Stepwise mutation of a minibinder against RecX

Target, the regulatory protein RecX from Nitrospinota (possibly one domain of it): MPDPESFKKAKAHAIRFLSYRDRSNWELAQYLKKKEYSHPVIQQTLDYLAELNYINDQRFALQWSQFQINKKKIGRSRLYFELSGKGIDKALIEKTLNTIYEDNPEKDIAAQCARKKWVSLKGVEKEKKKQRLVQFMQRRGFSSDIIYQSLKTLTESVDSENYFTQLPSAHDQD

Starting binder, 68 residues: MLSEEAEEVLKRVERSDPEIPASARRMIKHYFRRGGKAAVQEARRALNSGSLRSLLDKLADSAVEEDE

The site on the target comprised a helical stretch from Lys8 to Tyr20, the loop after it, and a patch around Tyr54 and Arg59. Helix 2 of the binder lay against target Leu18, Asp22 and Tyr54, while helix 4 ran along the helical stretch. All structures and binding outcomes described here were computed by a predictive model, and none was measured. Each step mutated the best design so far, the incumbent, and was compared with it.

Step 1 introduced p.Met27Leu and p.Val64Gln, which were predicted to impair binding. Binder Met27 had rested on target Leu18, Ser19 and Tyr54, and binder Val64 on target Lys8 and Lys11. The variant could not be placed reliably, and the effects of the two mutations could not be separated. The starting design stayed.

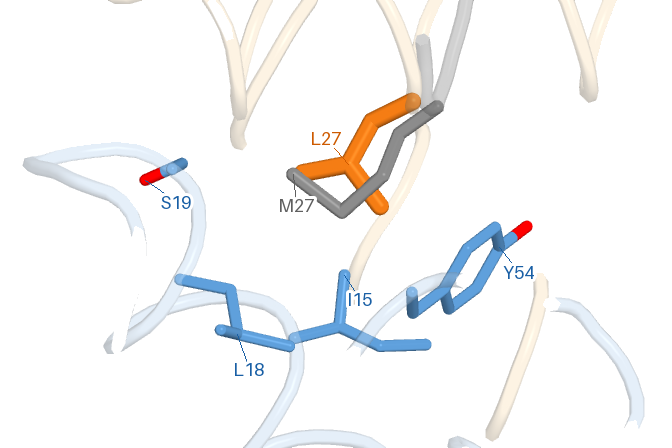
Binder p.Met27Leu beside target Ile15, Leu18, Ser19 and Tyr54, with the old side chain gray, the new one orange and target residues blue. Each close-up shows one of several predicted models, with close polar atoms joined by dashes; only those that persist from model to model count as bonds in the text.

In step 2, p.Ala60Glu was predicted to be strongly deleterious. Binder Ala60, in helix 4, had nestled against target Ala12, Ile15 and Arg16. A long, charged side chain probably did not fit there, although no dependable pose emerged to show it. The mutation was dropped.

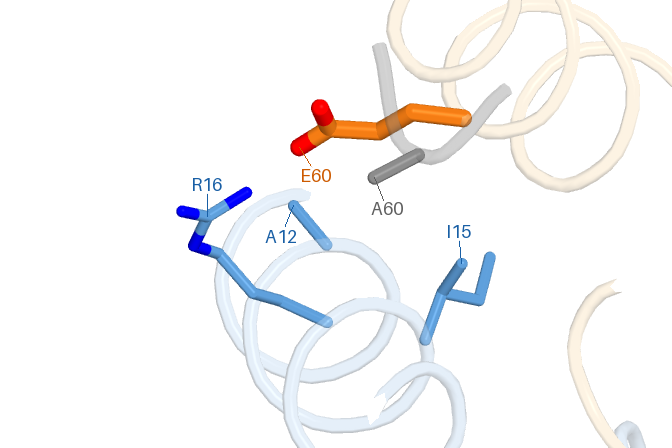
Binder p.Ala60Glu with target Ala12, Ile15 and Arg16.

Step 3 combined p.Pro21Ile, p.Met27Phe and p.Arg53Lys, and the prediction was severely impaired binding. Binder Pro21, in a loop, and Arg53, in helix 4, had both touched target Tyr20, and the arginine had hydrogen-bonded to target Ser19. Disturbing these contacts or crowding binder position 27 might have been responsible, but the variant's placement was uncertain. It was discarded.

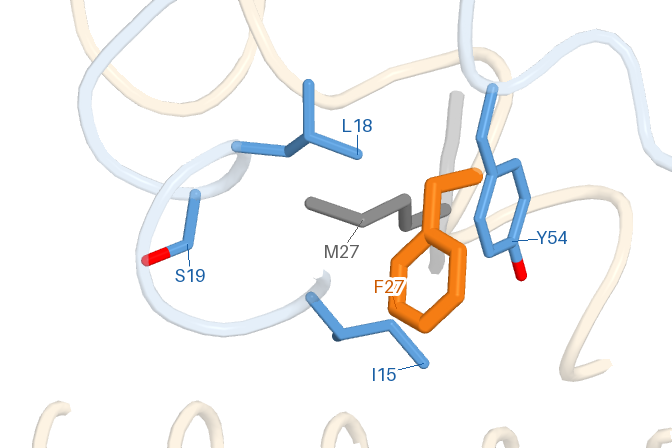
Binder p.Met27Phe, overlaid on the earlier design's pose, with target Ile15, Leu18, Ser19 and Tyr54.

Step 4 paired p.Asp17Asn with p.Arg26Gln and was predicted to improve binding greatly. Binder loop position 17 had no consistent target contact in either form. Binder Arg26 had formed a salt bridge with target Asp22 but also pressed against the like-charged target Arg59. Gln26 lay on target Asn53 and Tyr54 instead. Binder Ala22 now reached target Arg59 and made a backbone hydrogen bond with target Asp22, and binder Pro21 met target Arg21. Relief of charge repulsion was the likeliest explanation, though neither mutation was tested alone. This variant became the incumbent.

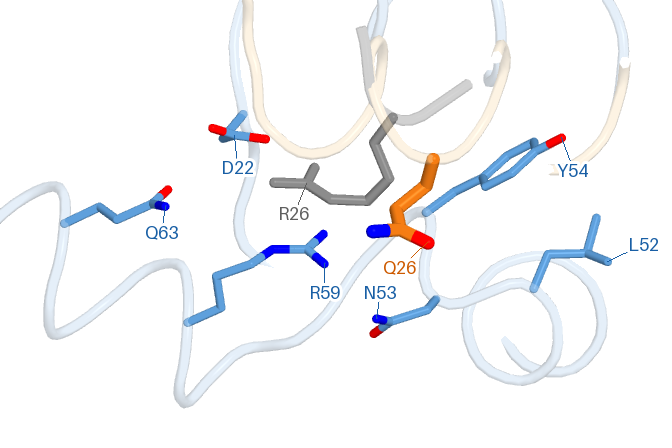
Binder p.Arg26Gln with target Asp22, Asn53, Tyr54 and Arg59.

For step 5, p.Ala22Glu and p.Arg53Gln were together predicted to be deleterious. Binder Glu22 kept the alanine's contacts. Binder Arg53 had hydrogen-bonded to target Ser19, including its backbone, and leaned on target Tyr20, whereas the shorter glutamine only grazed them. That loss seemed the more probable cause, and neither mutation was kept.

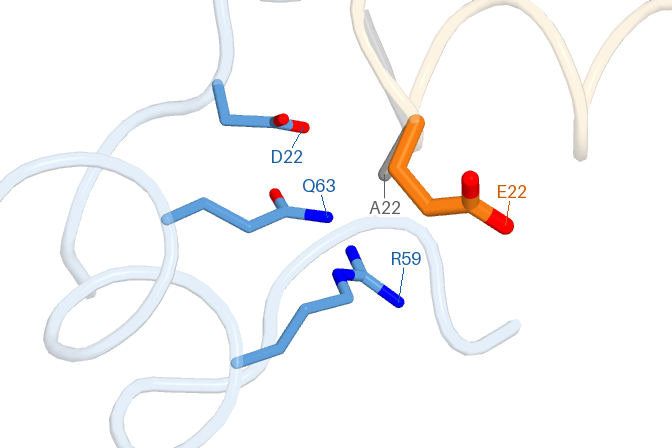
Binder p.Ala22Glu near target Asp22, Arg59 and Gln63.

Step 6, p.His30Thr, was predicted to be neutral. In helix 2, threonine preserved the histidine's packing and hydrogen bond with target Tyr54 but no longer reached target Leu52. A small hydroxyl side chain apparently sufficed beside the tyrosine. The incumbent was unchanged.

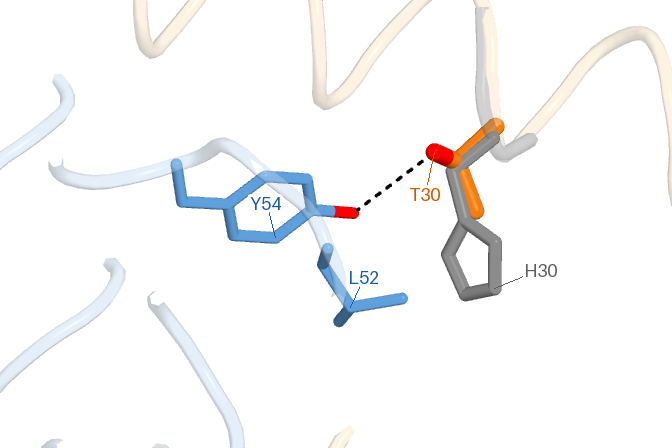
Binder p.His30Thr with target Leu52 and Tyr54.

With p.Ala60Asp in step 7, binding was predicted to be greatly impaired. Binder Asp60 gained a salt bridge with target Arg16 but lost contact with target Ile15. Binder Asp61 lost its own bridge to that arginine, and binder Arg53 its bond to the backbone of target Ser19. As with glutamate, a carboxylate seemed ill suited to this close, partly nonpolar spot. Alanine was retained.

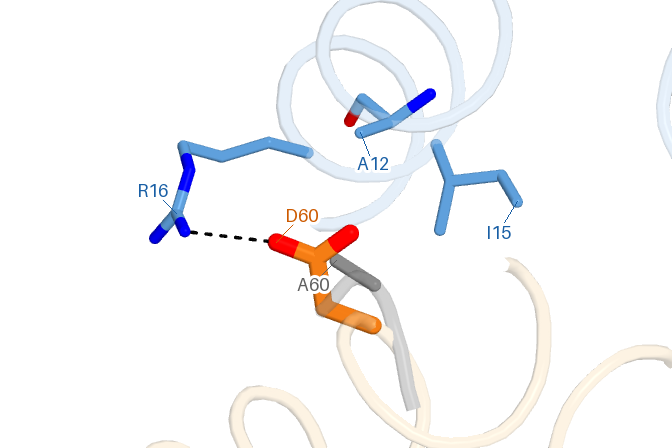
Binder p.Ala60Asp with target Ala12, Ile15 and Arg16.

Step 8 tested p.Val64Lys, which was predicted to be beneficial. Like the valine, binder Lys64 lay against target Lys8 and Ala12, presumably through the hydrocarbon part of its side chain. Binder Ala63 gained a backbone hydrogen bond with target Lys11 and binder Ser23 settled on target Leu18, while binder His30 lost its contact with target Leu52 and its bond to target Tyr54. These mixed shifts did not clearly explain the gain. The mutation was carried forward.

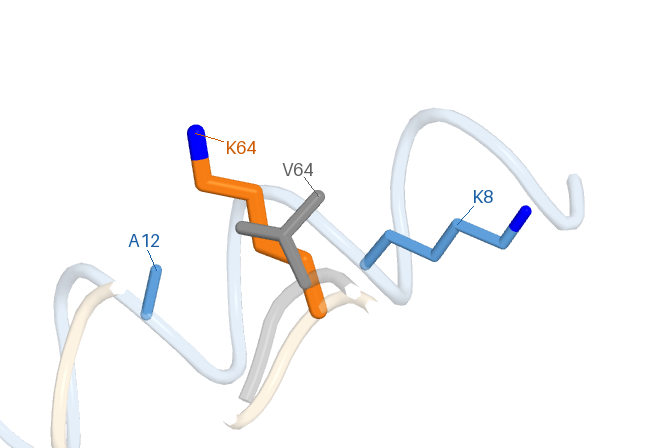
Binder p.Val64Lys beside target Lys8 and Ala12.

In step 9, p.Arg53Gln alone was predicted to be strongly deleterious. Glutamine still touched target Tyr20 and hydrogen-bonded to target Ser19, but the bond to that serine's backbone was gone. Binder Met27 also parted from target Ser19, and binder Lys64 from target Lys8. Arginine's reach and multiple hydrogen-bond donors probably helped seat the whole binder, and it remained in place.

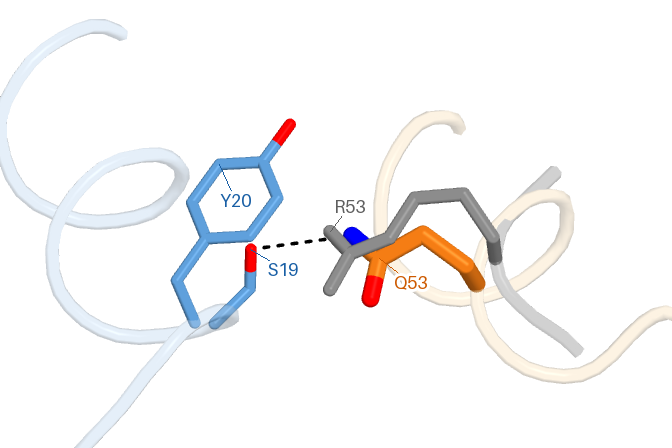
Binder p.Arg53Gln with target Ser19 and Tyr20.

Step 10 brought together p.Arg25Ile, p.Met27Ile and p.His30Thr, all in helix 2, and was predicted to improve binding. Binder position 25 had no lasting contact before or after. Binder Ile27 kept the methionine's contacts with target Ile15, Ser19 and Tyr54, though not Leu18, and binder Thr30 restored a hydrogen bond to target Tyr54. Backbone bonds with target Asp22 were lost, as was a bond from binder Glu66 to target Tyr48. The stiffer isoleucine or the recovered bond may have helped, but no single mutation could be credited. All three entered the incumbent.

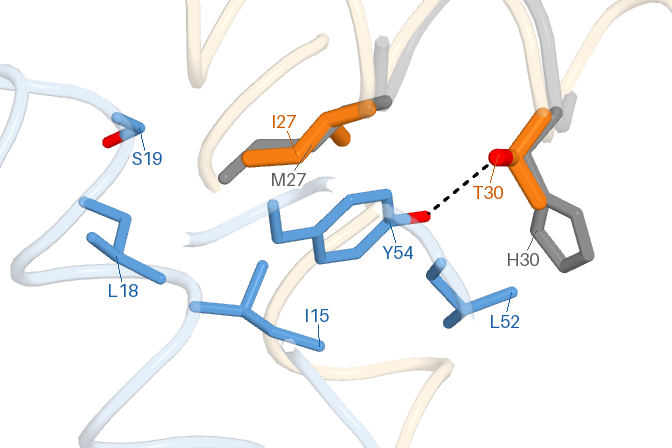
Binder p.Met27Ile and p.His30Thr with target Ile15, Leu18, Ser19, Leu52 and Tyr54.

The mutations of step 11, p.Ile27Lys, p.Arg53Trp and p.Leu56Met, were predicted to impair binding severely. No trustworthy complex was obtained. Judging from the earlier pose, they put a charge against target Ile15 and Tyr54, removed the arginine's bonds to target Ser19, and altered another contact with that serine at binder position 56. None was kept.

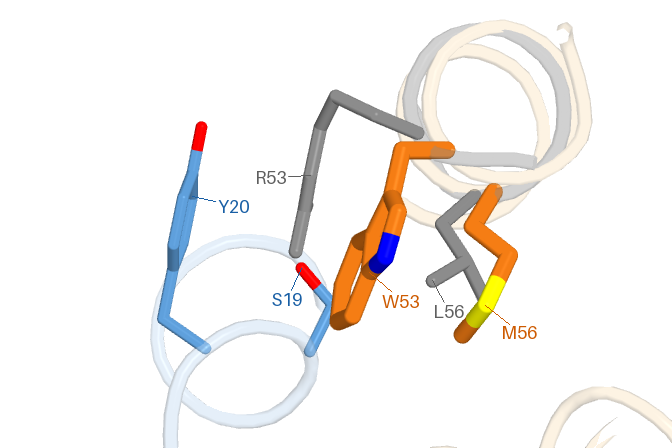
Binder p.Arg53Trp and p.Leu56Met, superposed on the earlier design's pose, with target Ser19 and Tyr20.

Step 12 comprised p.Ala6Gly, p.Ala22Glu and p.Glu66Asp, with a neutral predicted effect. Binder position 6, in helix 1, stayed out of the interface. Binder Glu22 remained on target Arg59 and added a backbone hydrogen bond with target Asp22, while binder Asp66 bonded to target Lys11 and Tyr48. The extra bonds brought no net gain, for reasons the contacts did not reveal, and the incumbent stood.

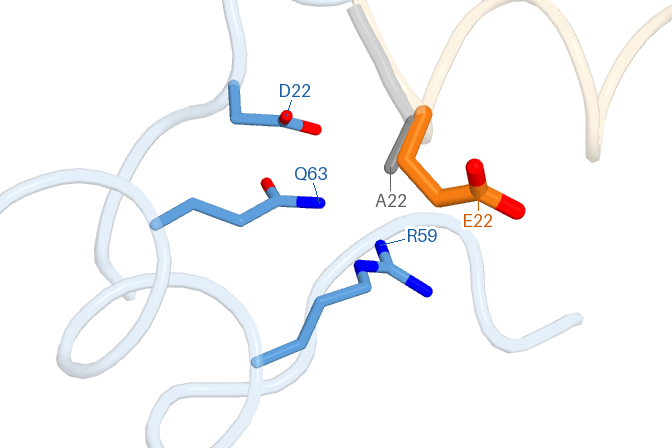
Binder p.Ala22Glu with target Asp22, Arg59 and Gln63.

In step 13, p.Ala22Asn, p.Arg53Ile and p.Glu68Trp were predicted to be highly deleterious. The binding mode was unresolved. Binder Ala22 had touched target Arg59, and the binder's terminal Glu68 had had no regular partner. An isoleucine side chain could not replace the arginine's hydrogen bonds to target Ser19, a plausible but unisolated cause. The set was rejected.

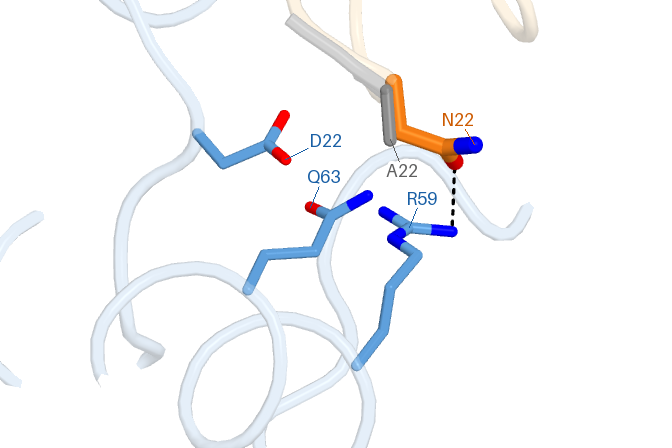
Binder p.Ala22Asn near target Asp22, Arg59 and Gln63.

Step 14 applied p.Gln26Lys, p.Arg53Lys and p.Asp57Ile, which were predicted to impair binding greatly. With no reliable pose, the reasons could only be inferred. Positive charge returned near target Arg59, the arginine facing target Ser19 was replaced, and binder Asp57's salt bridge to target Arg16 was removed. The incumbent held.

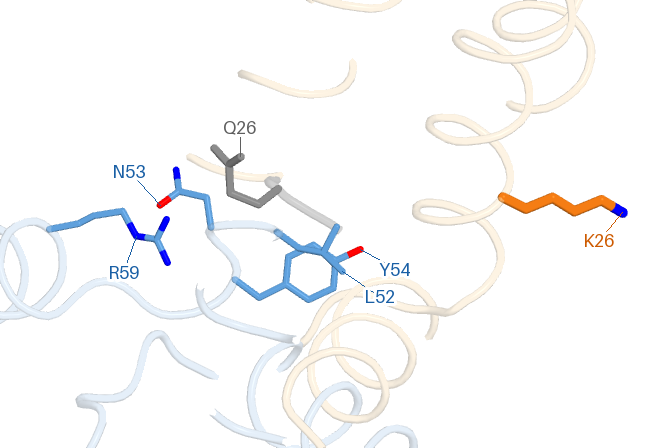
Binder p.Gln26Lys, overlaid on the earlier design's pose, with target Leu52, Asn53, Tyr54 and Arg59.

For p.Ile27Val, p.Arg53Met and p.Glu68Ala in step 15, the predicted effect was deleterious. The smaller binder Val27 reached only target Tyr54, and binder Met53 merely brushed target Ser19 and Tyr20. New contacts from binder Ala68 to target Tyr48 and Glu51, and from binder Glu65 to target Lys8, apparently did not compensate. The variant was set aside.

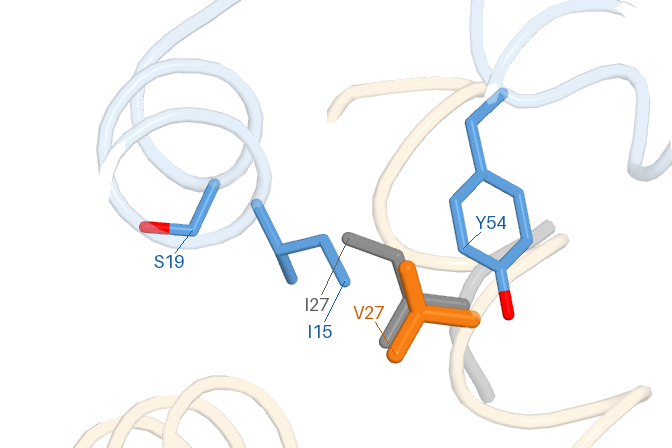
Binder p.Ile27Val with target Ile15, Ser19 and Tyr54.

Step 16 introduced p.Ala60Pro, p.Lys64Glu and p.Glu66Leu and was predicted to be strongly deleterious. Binder Pro60 touched target Ala12 and Ile15 but not Arg16, which also lost its packing with binder Asp57 and its salt bridge with binder Asp61. Binder Glu64 retained only target Lys8, and binder Leu66 found no stable partner. Proline may have distorted helix 4, although it was not tested alone. These mutations were dropped.

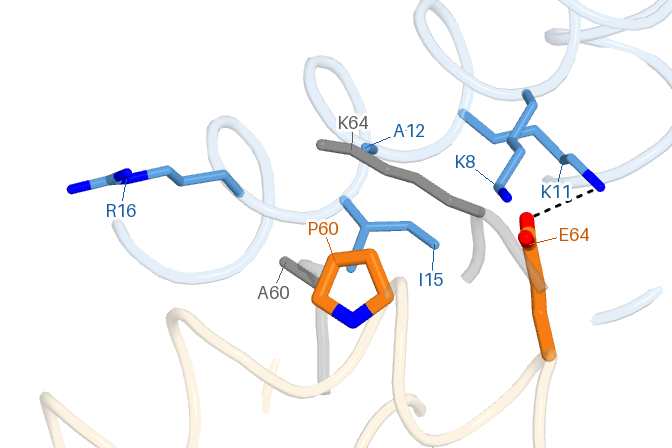
Binder p.Ala60Pro and p.Lys64Glu with target Lys8, Lys11, Ala12, Ile15 and Arg16.

The best design was the incumbent from step 10, carrying p.Asp17Asn, p.Arg25Ile, p.Arg26Gln, p.Met27Ile, p.His30Thr and p.Val64Lys. Its interface was modelled with confidence, and its predicted binding was far better than that of the start.

Final binder: MLSEEAEEVLKRVERSNPEIPASAIQIIKTYFRRGGKAAVQEARRALNSGSLRSLLDKLADSAKEEDE

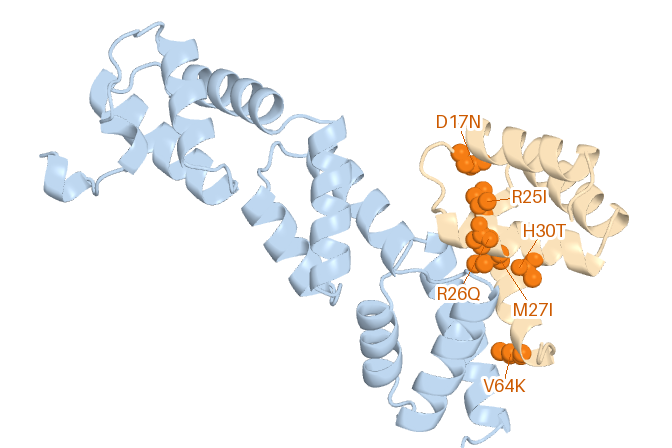
The final complex, with the target pale blue, the binder pale orange and side chains that differ from the start as orange spheres.

On binder helix 4, the predictions favored arginine at position 53, bonded to target Ser19 and resting on target Tyr20. Every variant that replaced it fared worse, although only glutamine was tested alone. They also favored a small alanine at binder position 60 against target Ile15, with binder Asp57 and Asp61 pairing with target Arg16, and lysine over valine at binder position 64.

On binder helix 2, the favored arrangement around target Tyr54 was an uncharged glutamine at position 26, a hydrophobic isoleucine or methionine at 27, and a hydrogen-bonding threonine or histidine at 30. The predictions argued against acidic residues at binder position 60 and, less certainly because the mutations came in groups, against proline there, positive charge at 26 or 27, and loss of the acid at 57.